# Shaping an antibody Fv against YcgZ

The target was the two-component-system connector protein YcgZ from Pantoea, or possibly one domain of it.

Target sequence: MPDKSSETLSCTLREQHLSDEAAIRYLTVGKIVCELMSAEKPINRKAICCKLLKRLEHAGCQEEERVYYRLIRMLFGRY

Starting antibody Fv: VH: EVKLEESGGGLVQPGGSMKLSCAASGFTFSDYLMNWVRQSPEKGLEWVAEIQSMGDIVAIYYAESVKERFTILRDDSKSSVYLQMNSLRAEDTGIYYCSRPPDGDDEDYDMVMGVWGAGTTVTVSS VL: DIQMTQSPTSLSASVGETVTITCRTSENINNEITWYQQKQGKSPQVLVYNNDKLDDGVPSRFSGSGSGTQYSLKINSLQPEDFGTYYCQHYYRLPWTFGGGTKLEIK

A model of the two together, with the target as the first chain:
């Protein structure tokens, strides 16, 4: 019989990762980067920040606002 | 020496207008977000507004109590942040501080009000 | 808005004592809290951020603790320079709100 424990562990790690706020930030940036690539646009701090500001404007709940705001502050940070 | 210096406060009648200035020195002003915070005996410390710019992109946020009456502006070429206050009310009375985050690599520092000016007093009195 | 309820409002203590100031929050703020000290006639200064991280130059007799909706600032072995007003502030989400302050006075 096939071992089912590896499938259970993979699903558990995926769920745990998705519920982590840091993981949600990573996924958000990844989606934005994919959007920019699909539109054949430059990938840089300005472009990502403009996408985040638009998402923040249309955010549906306070938890979305928090994620977008934190990402914007990270991108506006000093280099 | 990092320094923030507020000015422009004074006595104003209800319904009046006033513009506060905050002059910065000793650091690269354009690298920092700026906040206005006010303090009164009745309400204590109250965040008012926040502004950060990255080139021509600006992120601006206001406390609900001042939204549509106050305008935060920055001029990076003059290393200054401003607060235009219109339709002033008695409850706007207080000491107004500008502030910026502390220096450091900790991502939590961007969320902290680390450097403050000495403040400028605004009195809205009938 | 996240409400920050600070207690006590005032506190009298002697040099050498240990005191604790408490801040309760209306929702979980995930340890995203800053403690400020304000001496009379001065602007606030950061003591502790992210719940338990001391800002540079802050004496180790200051410590922050807590989680969820309840947080504390502890001052061990009070010194004369520690008297003043203490404020908590969250940075979990806009708007940033402050506690009402705790005035620490010499007994």
């Amino acid at each position: 019989m096939p071992d089912k424990s590896s499938e259970t562990l993979s699903c558990t790690l995926r769920e745990q990762h998705l519920s982590d706020e840091a993981a949600i930030r990573y996924l958000t940036v990844g989606k934005i980067v994919c959007e920019l690539m699909s539109a054949e646009k430059p990938i840089n701090r300005k472009a990502i920040c403009c996408k985040l500001l638009k998402r923040l404007e249309h955010a549906g709940c306070q938890e979305e606002e928090r994620v977008y705001y934190r990402l914007i502050r990270m991108l506006f940070g000093r280099y | 020496e990092v320094k923030l210096e507020e000015s422009g406060g004074g006595l104003v009648q209800p319904g009046g207008s006033m513009k506060l200035s905050c002059a910065a020195s000793g650091f690269t002003f354009s690298d920092y977000l700026m906040n206005w915070v006010r303090q009164s005996p009745e309400k204590g410390l109250e965040w008012v507004a926040e502004i950060q710019s990255m080139g021509d992109i600006v992120a601006i946020y206001y406390a609900e109590s001042v939204k549509e009456r106050f305008t935060i502006l920055r001029d990076d070429s003059k290393s200054s942040v401003y607060l235009q206050m219109n339709s002033l009310r008695a409850e706007d009375t207080g000491i107004y501080y500008c502030s910026r985050p502390p220096d450091g690599d900790d991502e939590d520092y961007d969320m902290v009000m680390g450097v403050w000016g000495a403040g400028t007093t605004v009195t809205v009195s009938s | 808005d996240i409400q920050m309820t600070q207690s006590p409002t005032s506190l009298s203590a002697s040099v050498g004592e240990t005191v604790t100031i408490t801040c309760r929050t209306s929702e979980n703020i995930n340890n995203e809290i800053t403690w400020y000290q304000q001496k009379q006639g001065k602007s606030p200064q950061v003591l502790v951020y992210n719940n338990d991280k001391l800002d540079d130059g802050v004496p180790s007799r200051f410590s922050g603790s807590g989680s969820g909706t309840q947080y504390s600032l502890k001052i061990n072995s009070l010194q004369p320079e520690d008297f003043g007003t203490y404020y908590c502030q969250h940075y979990y989400r806009l708007p940033w709100t402050f506690g009402g302050g705790t005035k620490l006075e010499i007994k």

Binder residues carry H: for the heavy chain or L: for the light chain, and target residues have no prefix. Numbering runs sequentially along each chain rather than following an antibody scheme. All structures and binding outcomes here came from computation, and none was measured.

The site was mostly helical and rich in positive charge. At the start, Lys46, Arg66, Arg70, Arg73 and Arg78 formed salt bridges with acidic binder residues, while Tyr69 and Phe76 offered aromatic surfaces for packing. Each variant was made from the best design so far, called the working design.

## The heavy-chain loops and the basic surface

H:Asp103Gln left computed binding about the same. Neither the aspartate nor the glutamine kept a steady hold on the target from this CDR-H3 position, which probably explains why removing the charge mattered so little. The swap was not kept.

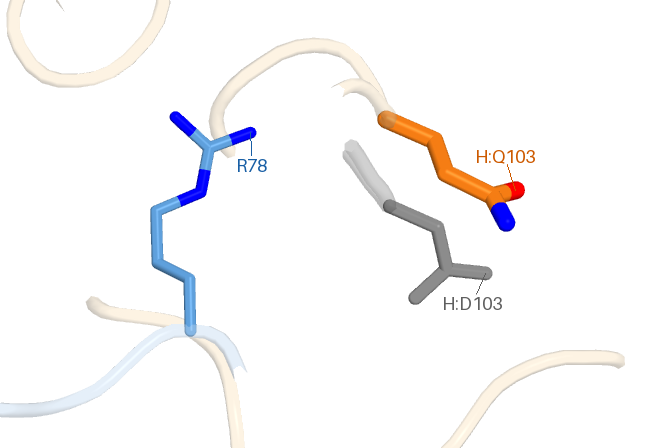
H:Asp103Gln is shown near Arg78, with the old side chain in gray, the new one in orange and the target in blue. In every panel, a dashed line is a polar contact in that particular model; a bond that most other predictions lack is treated as absent in the text.

H:Glu50Val was a poorer predicted binder. The CDR-H2 glutamate had hydrogen-bonded to Tyr69 and formed a salt bridge with Arg73. A short, nonpolar valine side chain can do neither, a likely reason for the decline, although the variant could not be placed reliably on the target.

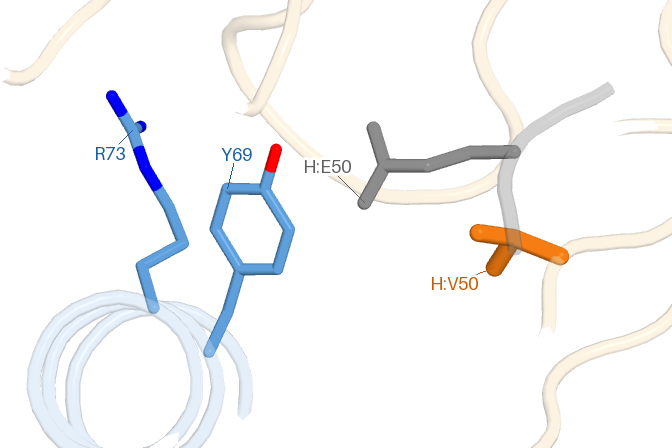
H:Glu50Val is shown with Tyr69 and Arg73.

With H:Met54Asp, L:Arg93Tyr and L:Leu94Glu together, computed binding went down. The methionine had rested against Arg45, Lys46, Cys49 and Phe76, the arginine had hydrogen-bonded to Gln62, and the leucine had leaned on Tyr69. Putting charges in place of greasy side chains may have been costly, but the new geometry was uncertain and no single swap could be blamed.

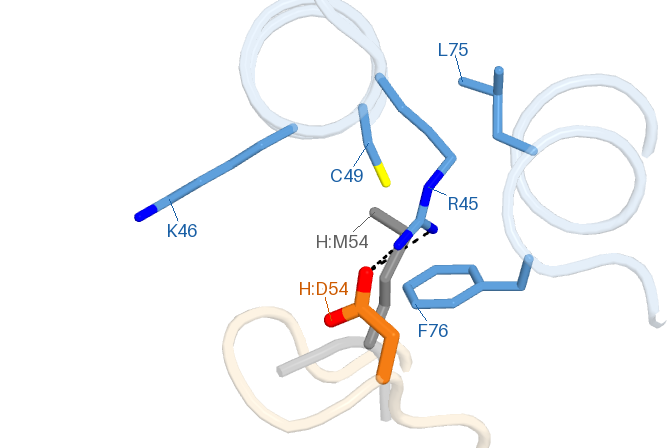
H:Met54Asp appears among Arg45, Lys46, Cys49, Leu75 and Phe76.

## CDR-L3 and the helix from Gln62 to Tyr69

L:Arg93Phe was predicted to boost binding and became the working design. The phenylalanine gave up the arginine's hydrogen bond to Gln62 but still lay against that residue, and the neighboring L:Leu94 gained a backbone hydrogen bond to it. A flat, uncharged ring may have seated the loop better on the helix.

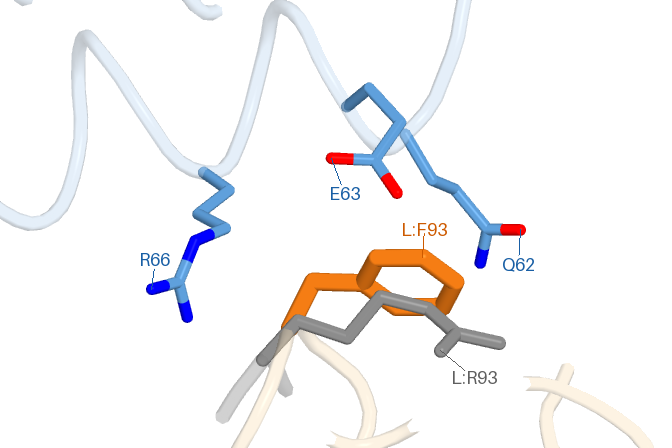
L:Arg93Phe is drawn beside Gln62, Glu63 and Arg66.

Computed binding fell with L:Tyr92Glu. The tyrosine had hydrogen-bonded to Glu63 and packed against Glu63 and Arg66. Glutamate kept the backbone hydrogen bond to Arg66 and added a salt bridge there, but the Glu63 contacts went, as did the L:Leu94 bond to Gln62. Placing an acid near Glu63 may have cost more than the new ion pair returned.

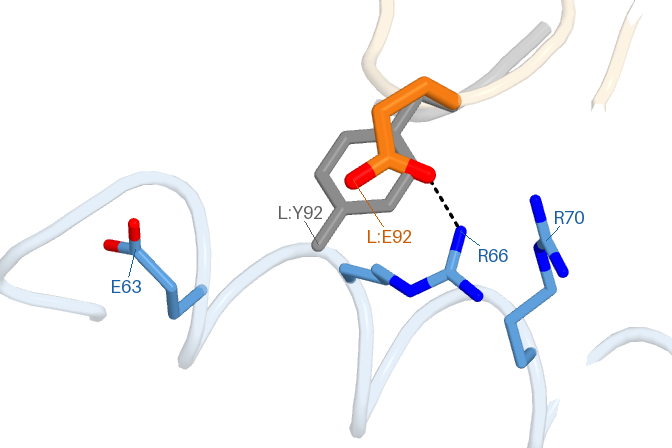
L:Tyr92Glu is shown with Glu63, Arg66 and Arg70.

L:Pro95Arg was a far poorer predicted binder, with no dependable bound structure. The proline had only grazed Gln62, so lost contact hardly explains the drop. Because proline restricts the backbone, it may have held CDR-L3 in the shape its neighbors needed.

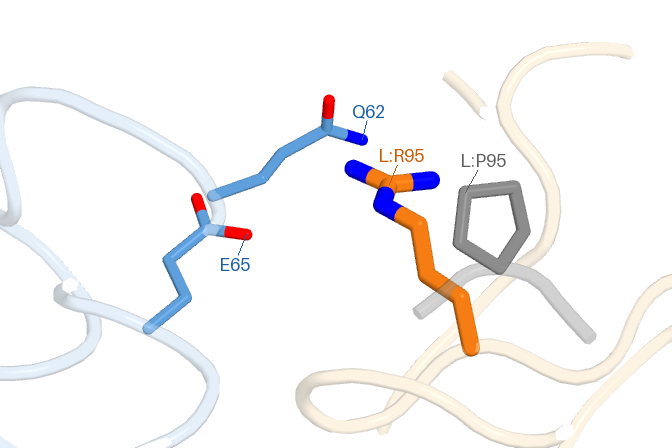
L:Pro95Arg is laid onto the earlier design's pose, near Gln62 and Glu65.

L:Phe93Leu was predicted to diminish binding. Leucine still touched Gln62, but the L:Leu94 backbone bond to that residue disappeared. Hydrophobicity alone apparently did not replace the broad face of the ring.

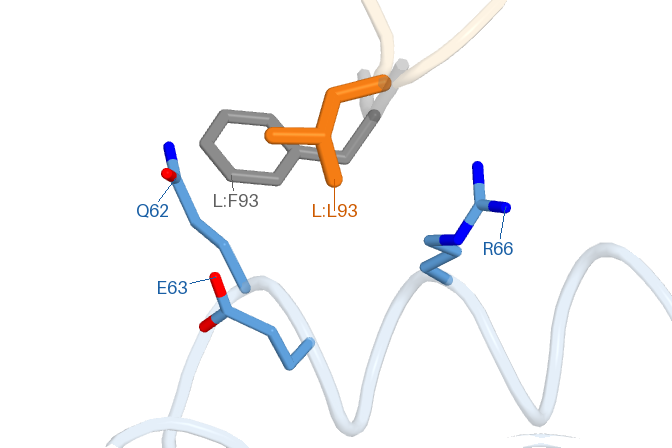
L:Phe93Leu appears with Gln62, Glu63 and Arg66.

Combining H:Leu33Ile, H:Glu50Val and L:Leu94Gly sent computed binding sharply down. H:Leu33 had packed against Arg73, while H:Glu50 and L:Leu94 had both met Tyr69. The valine had already been unfavorable alone, and glycine removed a side chain and may have loosened CDR-L3. The complex was too uncertain to read, and each swap's share remained unknown.

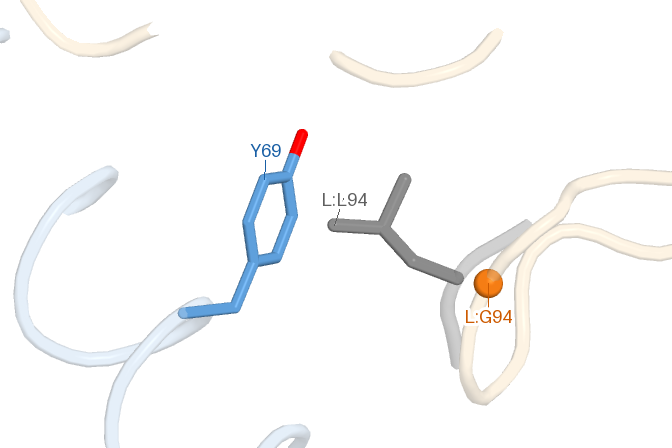
L:Leu94Gly is overlaid on the earlier design's pose beside Tyr69.

L:Tyr92Gln made little difference to predicted binding and was set aside. Glutamine lost the Glu63 contacts but hydrogen-bonded to Arg66 through its side chain, and to Arg66 and Tyr69 through its backbone. These bonds may have offset the losses, which included H:Ile57 packing against Cys50 and the L:Leu94 bond to Gln62. That backbone bond therefore seemed dispensable in this setting.

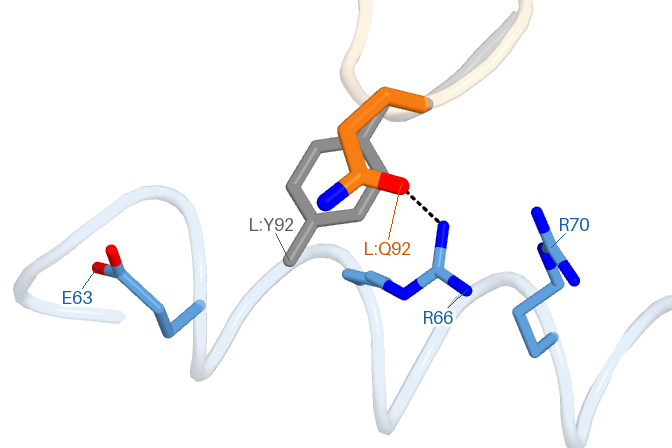
L:Tyr92Gln is drawn with Glu63, Arg66 and Arg70.

The variant carrying H:Glu50Gln, H:Asp56Ser and L:Phe93Arg was a much poorer predicted binder. It neutralized a partner of Tyr69, removed the acid paired with Lys46 and undid the favorable phenylalanine swap. Any of these could have contributed, and no trustworthy arrangement of the complex emerged.

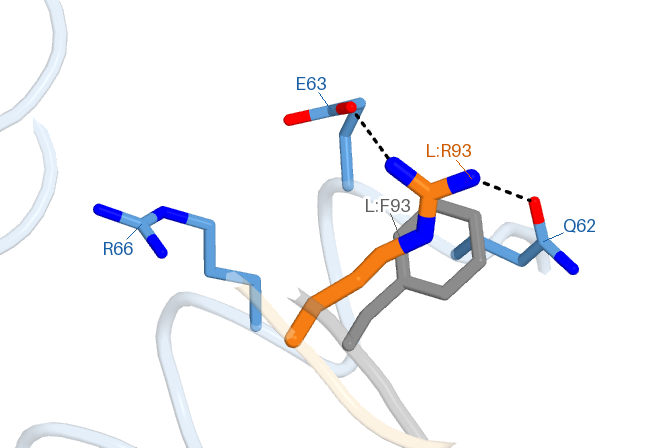
L:Phe93Arg is shown near Gln62, Glu63 and Arg66.

L:Phe93Met lowered computed binding. Methionine stayed against Gln62, but backbone hydrogen bonds from L:Tyr91 to Arg70 and from L:Leu94 to Gln62 were lost. Arginine, leucine and methionine had now all trailed phenylalanine, suggesting that a rigid aromatic ring best supported this loop.

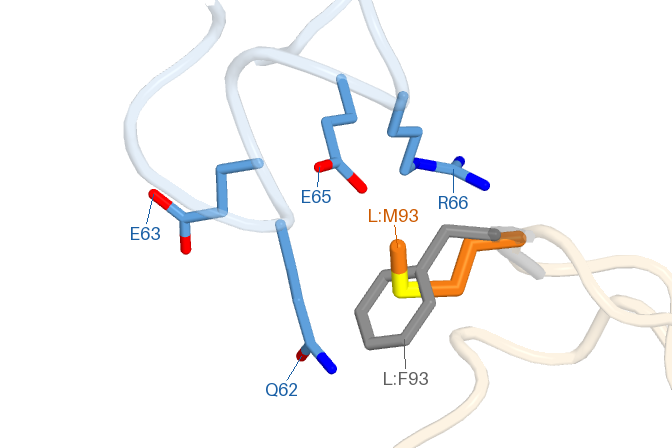
L:Phe93Met appears with Gln62, Glu63, Glu65 and Arg66.

## The CDR3 loops at Arg73 and Arg66

H:Asp110Phe gave a poorer predicted binder. This CDR-H3 position kept its backbone hydrogen bond to Arg73, and the ring reached Gly77. Elsewhere, H:Met54 gained contact with Leu75 and H:Asp108 paired with Arg70, while L:Tyr91 and L:Leu94 lost their backbone bonds to the target. Those losses, or the removal of an acid beside a basic surface, may have outweighed the additions.

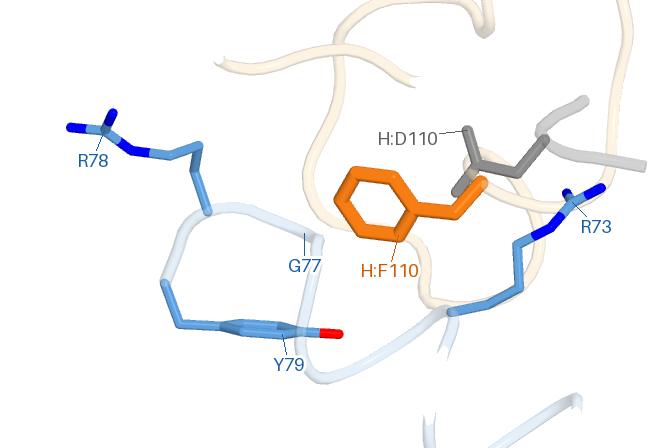
H:Asp110Phe is shown with Arg73, Gly77, Arg78 and Tyr79.

With L:Tyr92Lys, computed binding went up, and the swap joined L:Phe93 in the working design. Lysine kept only the backbone hydrogen bond to Arg66, so the contacts did not explain the gain. Glutamate had been unfavorable here and glutamine neutral, which hints at an electrostatic effect from nearby Glu63, though the lysine formed no salt bridge with it.

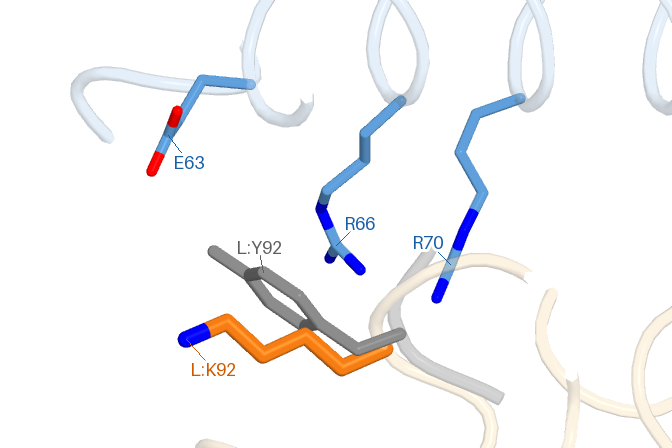
L:Tyr92Lys is drawn beside Glu63, Arg66 and Arg70.

## CDR-H1, CDR-H2 and the target's tail

Predicted binding was essentially unchanged by H:Asp31Glu, which was not retained. The aspartate had just brushed Gly77, and the longer glutamate just brushed Arg78. With the same charge and only marginal contact, little seemed to be at stake.

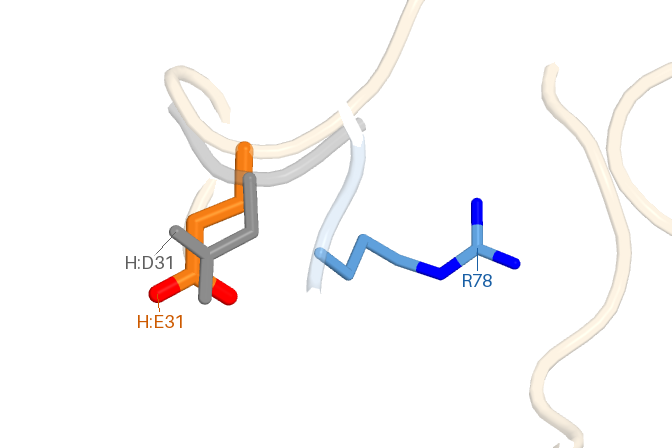
H:Asp31Glu is shown near Arg78.

Together, H:Gln52Arg, L:Asn30Gln and L:Lys92Phe made a better predicted binder, and all three entered the working design. H:Gln52 had touched Phe76 and hydrogen-bonded to the backbone of Arg73. The longer arginine bonded to Tyr69 and the backbone of Gly77 while lying against Phe76 and Arg73, despite the latter's like charge. L:Gln30 only skimmed Glu21 and Arg66, where the asparagine had made no lasting contact, and L:Phe92 added packing to the backbone bond with Arg66.

The surrounding contacts shifted too. H:Leu33 left Arg73 to pack against Arg78 and share a backbone-to-backbone hydrogen bond with it, and H:Asp31 met Tyr79. H:Glu50 lost its salt bridge with Arg73, and H:Met54 its contact with Lys46. Closer engagement of the tail plausibly helped, but this variant alone could not assign credit among the swaps.

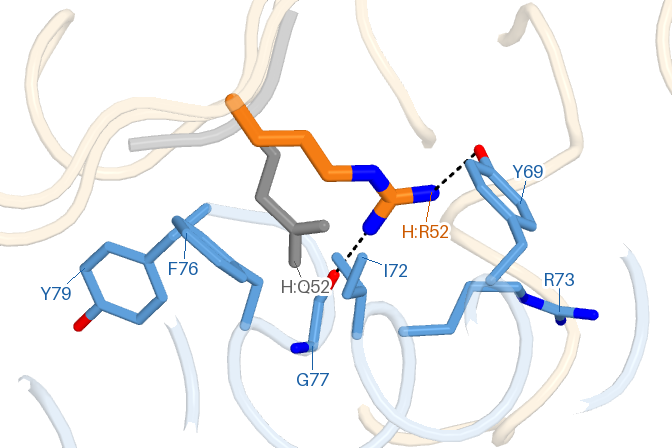
H:Gln52Arg appears among Tyr69, Ile72, Arg73, Phe76, Gly77 and Tyr79.

H:Arg52Met was predicted to diminish binding greatly. Methionine nestled against Ile72, Arg73 and Phe76 but supplied none of the arginine's hydrogen bonds. H:Leu33 let go of Arg78 and Tyr79 and returned to Arg73, and the H:Glu50 salt bridge re-formed. Nonpolar packing at this position seemed insufficient to hold the tail.

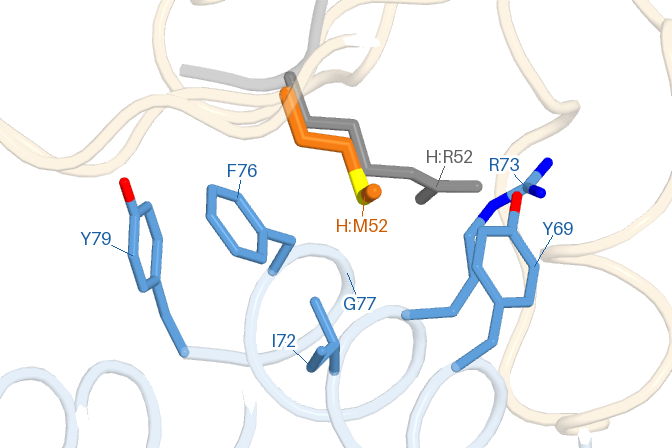
H:Arg52Met is drawn with Tyr69, Ile72, Arg73, Phe76 and Gly77.

The reversal H:Arg52Gln brought computed binding down. Glutamine touched only Phe76, and although the older Arg73 and Lys46 contacts returned, CDR-H1 lost contacts with Arg78 and Tyr79. Since the light-chain swaps stayed in place, this variant isolated a benefit from the arginine. Glutamine cost less than methionine, perhaps because the position favored a polar side chain.

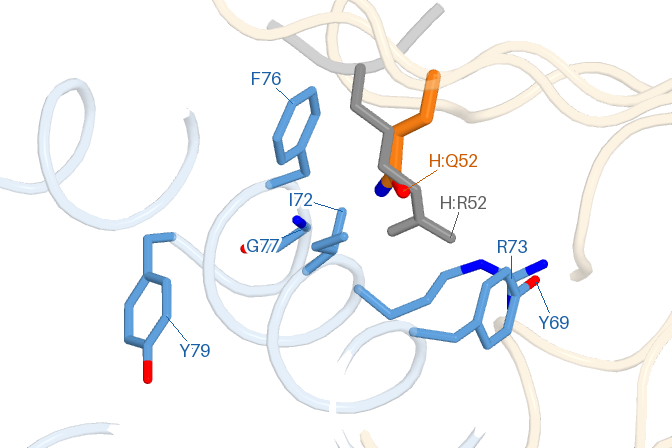
H:Arg52Gln is shown with Tyr69, Arg73, Phe76, Gly77 and Tyr79.

H:Asp31Ala, H:Tyr32Arg and L:Glu32Tyr jointly produced a far poorer predicted binder, whose position on the target was unresolved. H:Asp31 had packed against Tyr79, H:Tyr32 had hydrogen-bonded to Arg78 and lain against it, and L:Glu32 had formed salt bridges with Arg66 and Arg70. Removing acids while adding an arginine probably suited this basic surface badly, though the individual effects could not be separated.

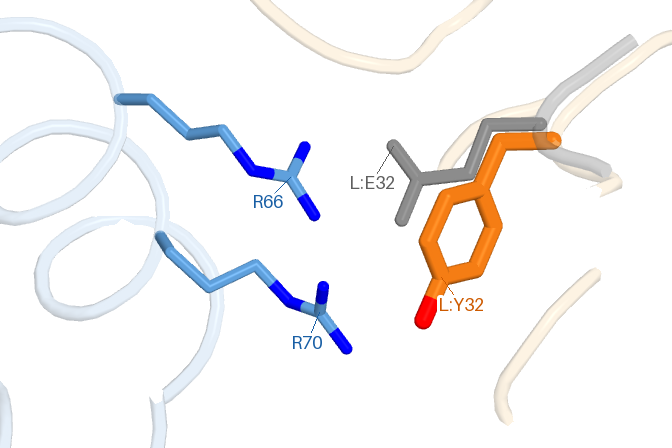
L:Glu32Tyr is laid onto the earlier design's pose beside Arg66 and Arg70.

## The whole interface

The best design overall carried H:Gln52Arg, L:Asn30Gln, L:Tyr92Phe and L:Arg93Phe. It was a far better predicted binder than the start, with a confidently modelled interface.

Final sequence: VH: EVKLEESGGGLVQPGGSMKLSCAASGFTFSDYLMNWVRQSPEKGLEWVAEIRSMGDIVAIYYAESVKERFTILRDDSKSSVYLQMNSLRAEDTGIYYCSRPPDGDDEDYDMVMGVWGAGTTVTVSS VL: DIQMTQSPTSLSASVGETVTITCRTSENIQNEITWYQQKQGKSPQVLVYNNDKLDDGVPSRFSGSGSGTQYSLKINSLQPEDFGTYYCQHYFFLPWTFGGGTKLEIK

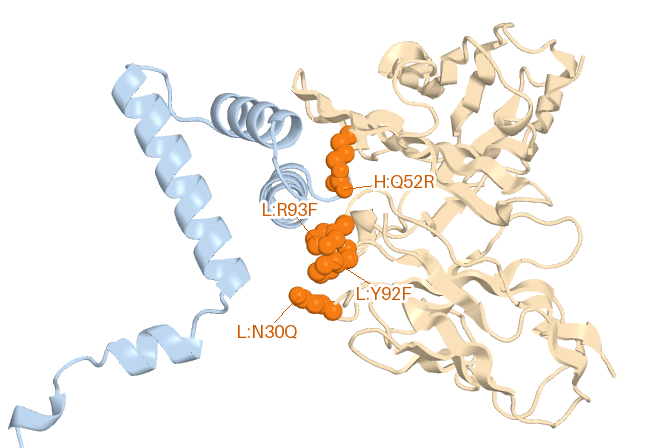
The final complex shows the target in pale blue and the binder in pale orange, with side chains that differ from the start as orange spheres.

The predictions favored acids facing the target's basic residues: H:Asp56 at Lys46, H:Asp108 and H:Asp110 at Arg73, and L:Glu32 at Arg66 and Arg70. Tyr69 took a hydrogen bond from H:Glu50 and packing from H:Tyr61, H:Met111 and L:Trp96, while nonpolar H:Met54, H:Ile57 and H:Ala59 covered Phe76.

The clearest preferences were for an aromatic ring at L:93, against Gln62, and a long hydrogen-bonding arginine at H:52, which came with CDR-H1 holding Arg78 and Tyr79. L:92 accepted varied side chains while its backbone bonded to Arg66, but disfavored glutamate. The predictions also argued against nonpolar replacements for H:Glu50, H:Arg52 or H:Asp110, against trading L:Pro95 for arginine, and against stripping several acids from the interface at once.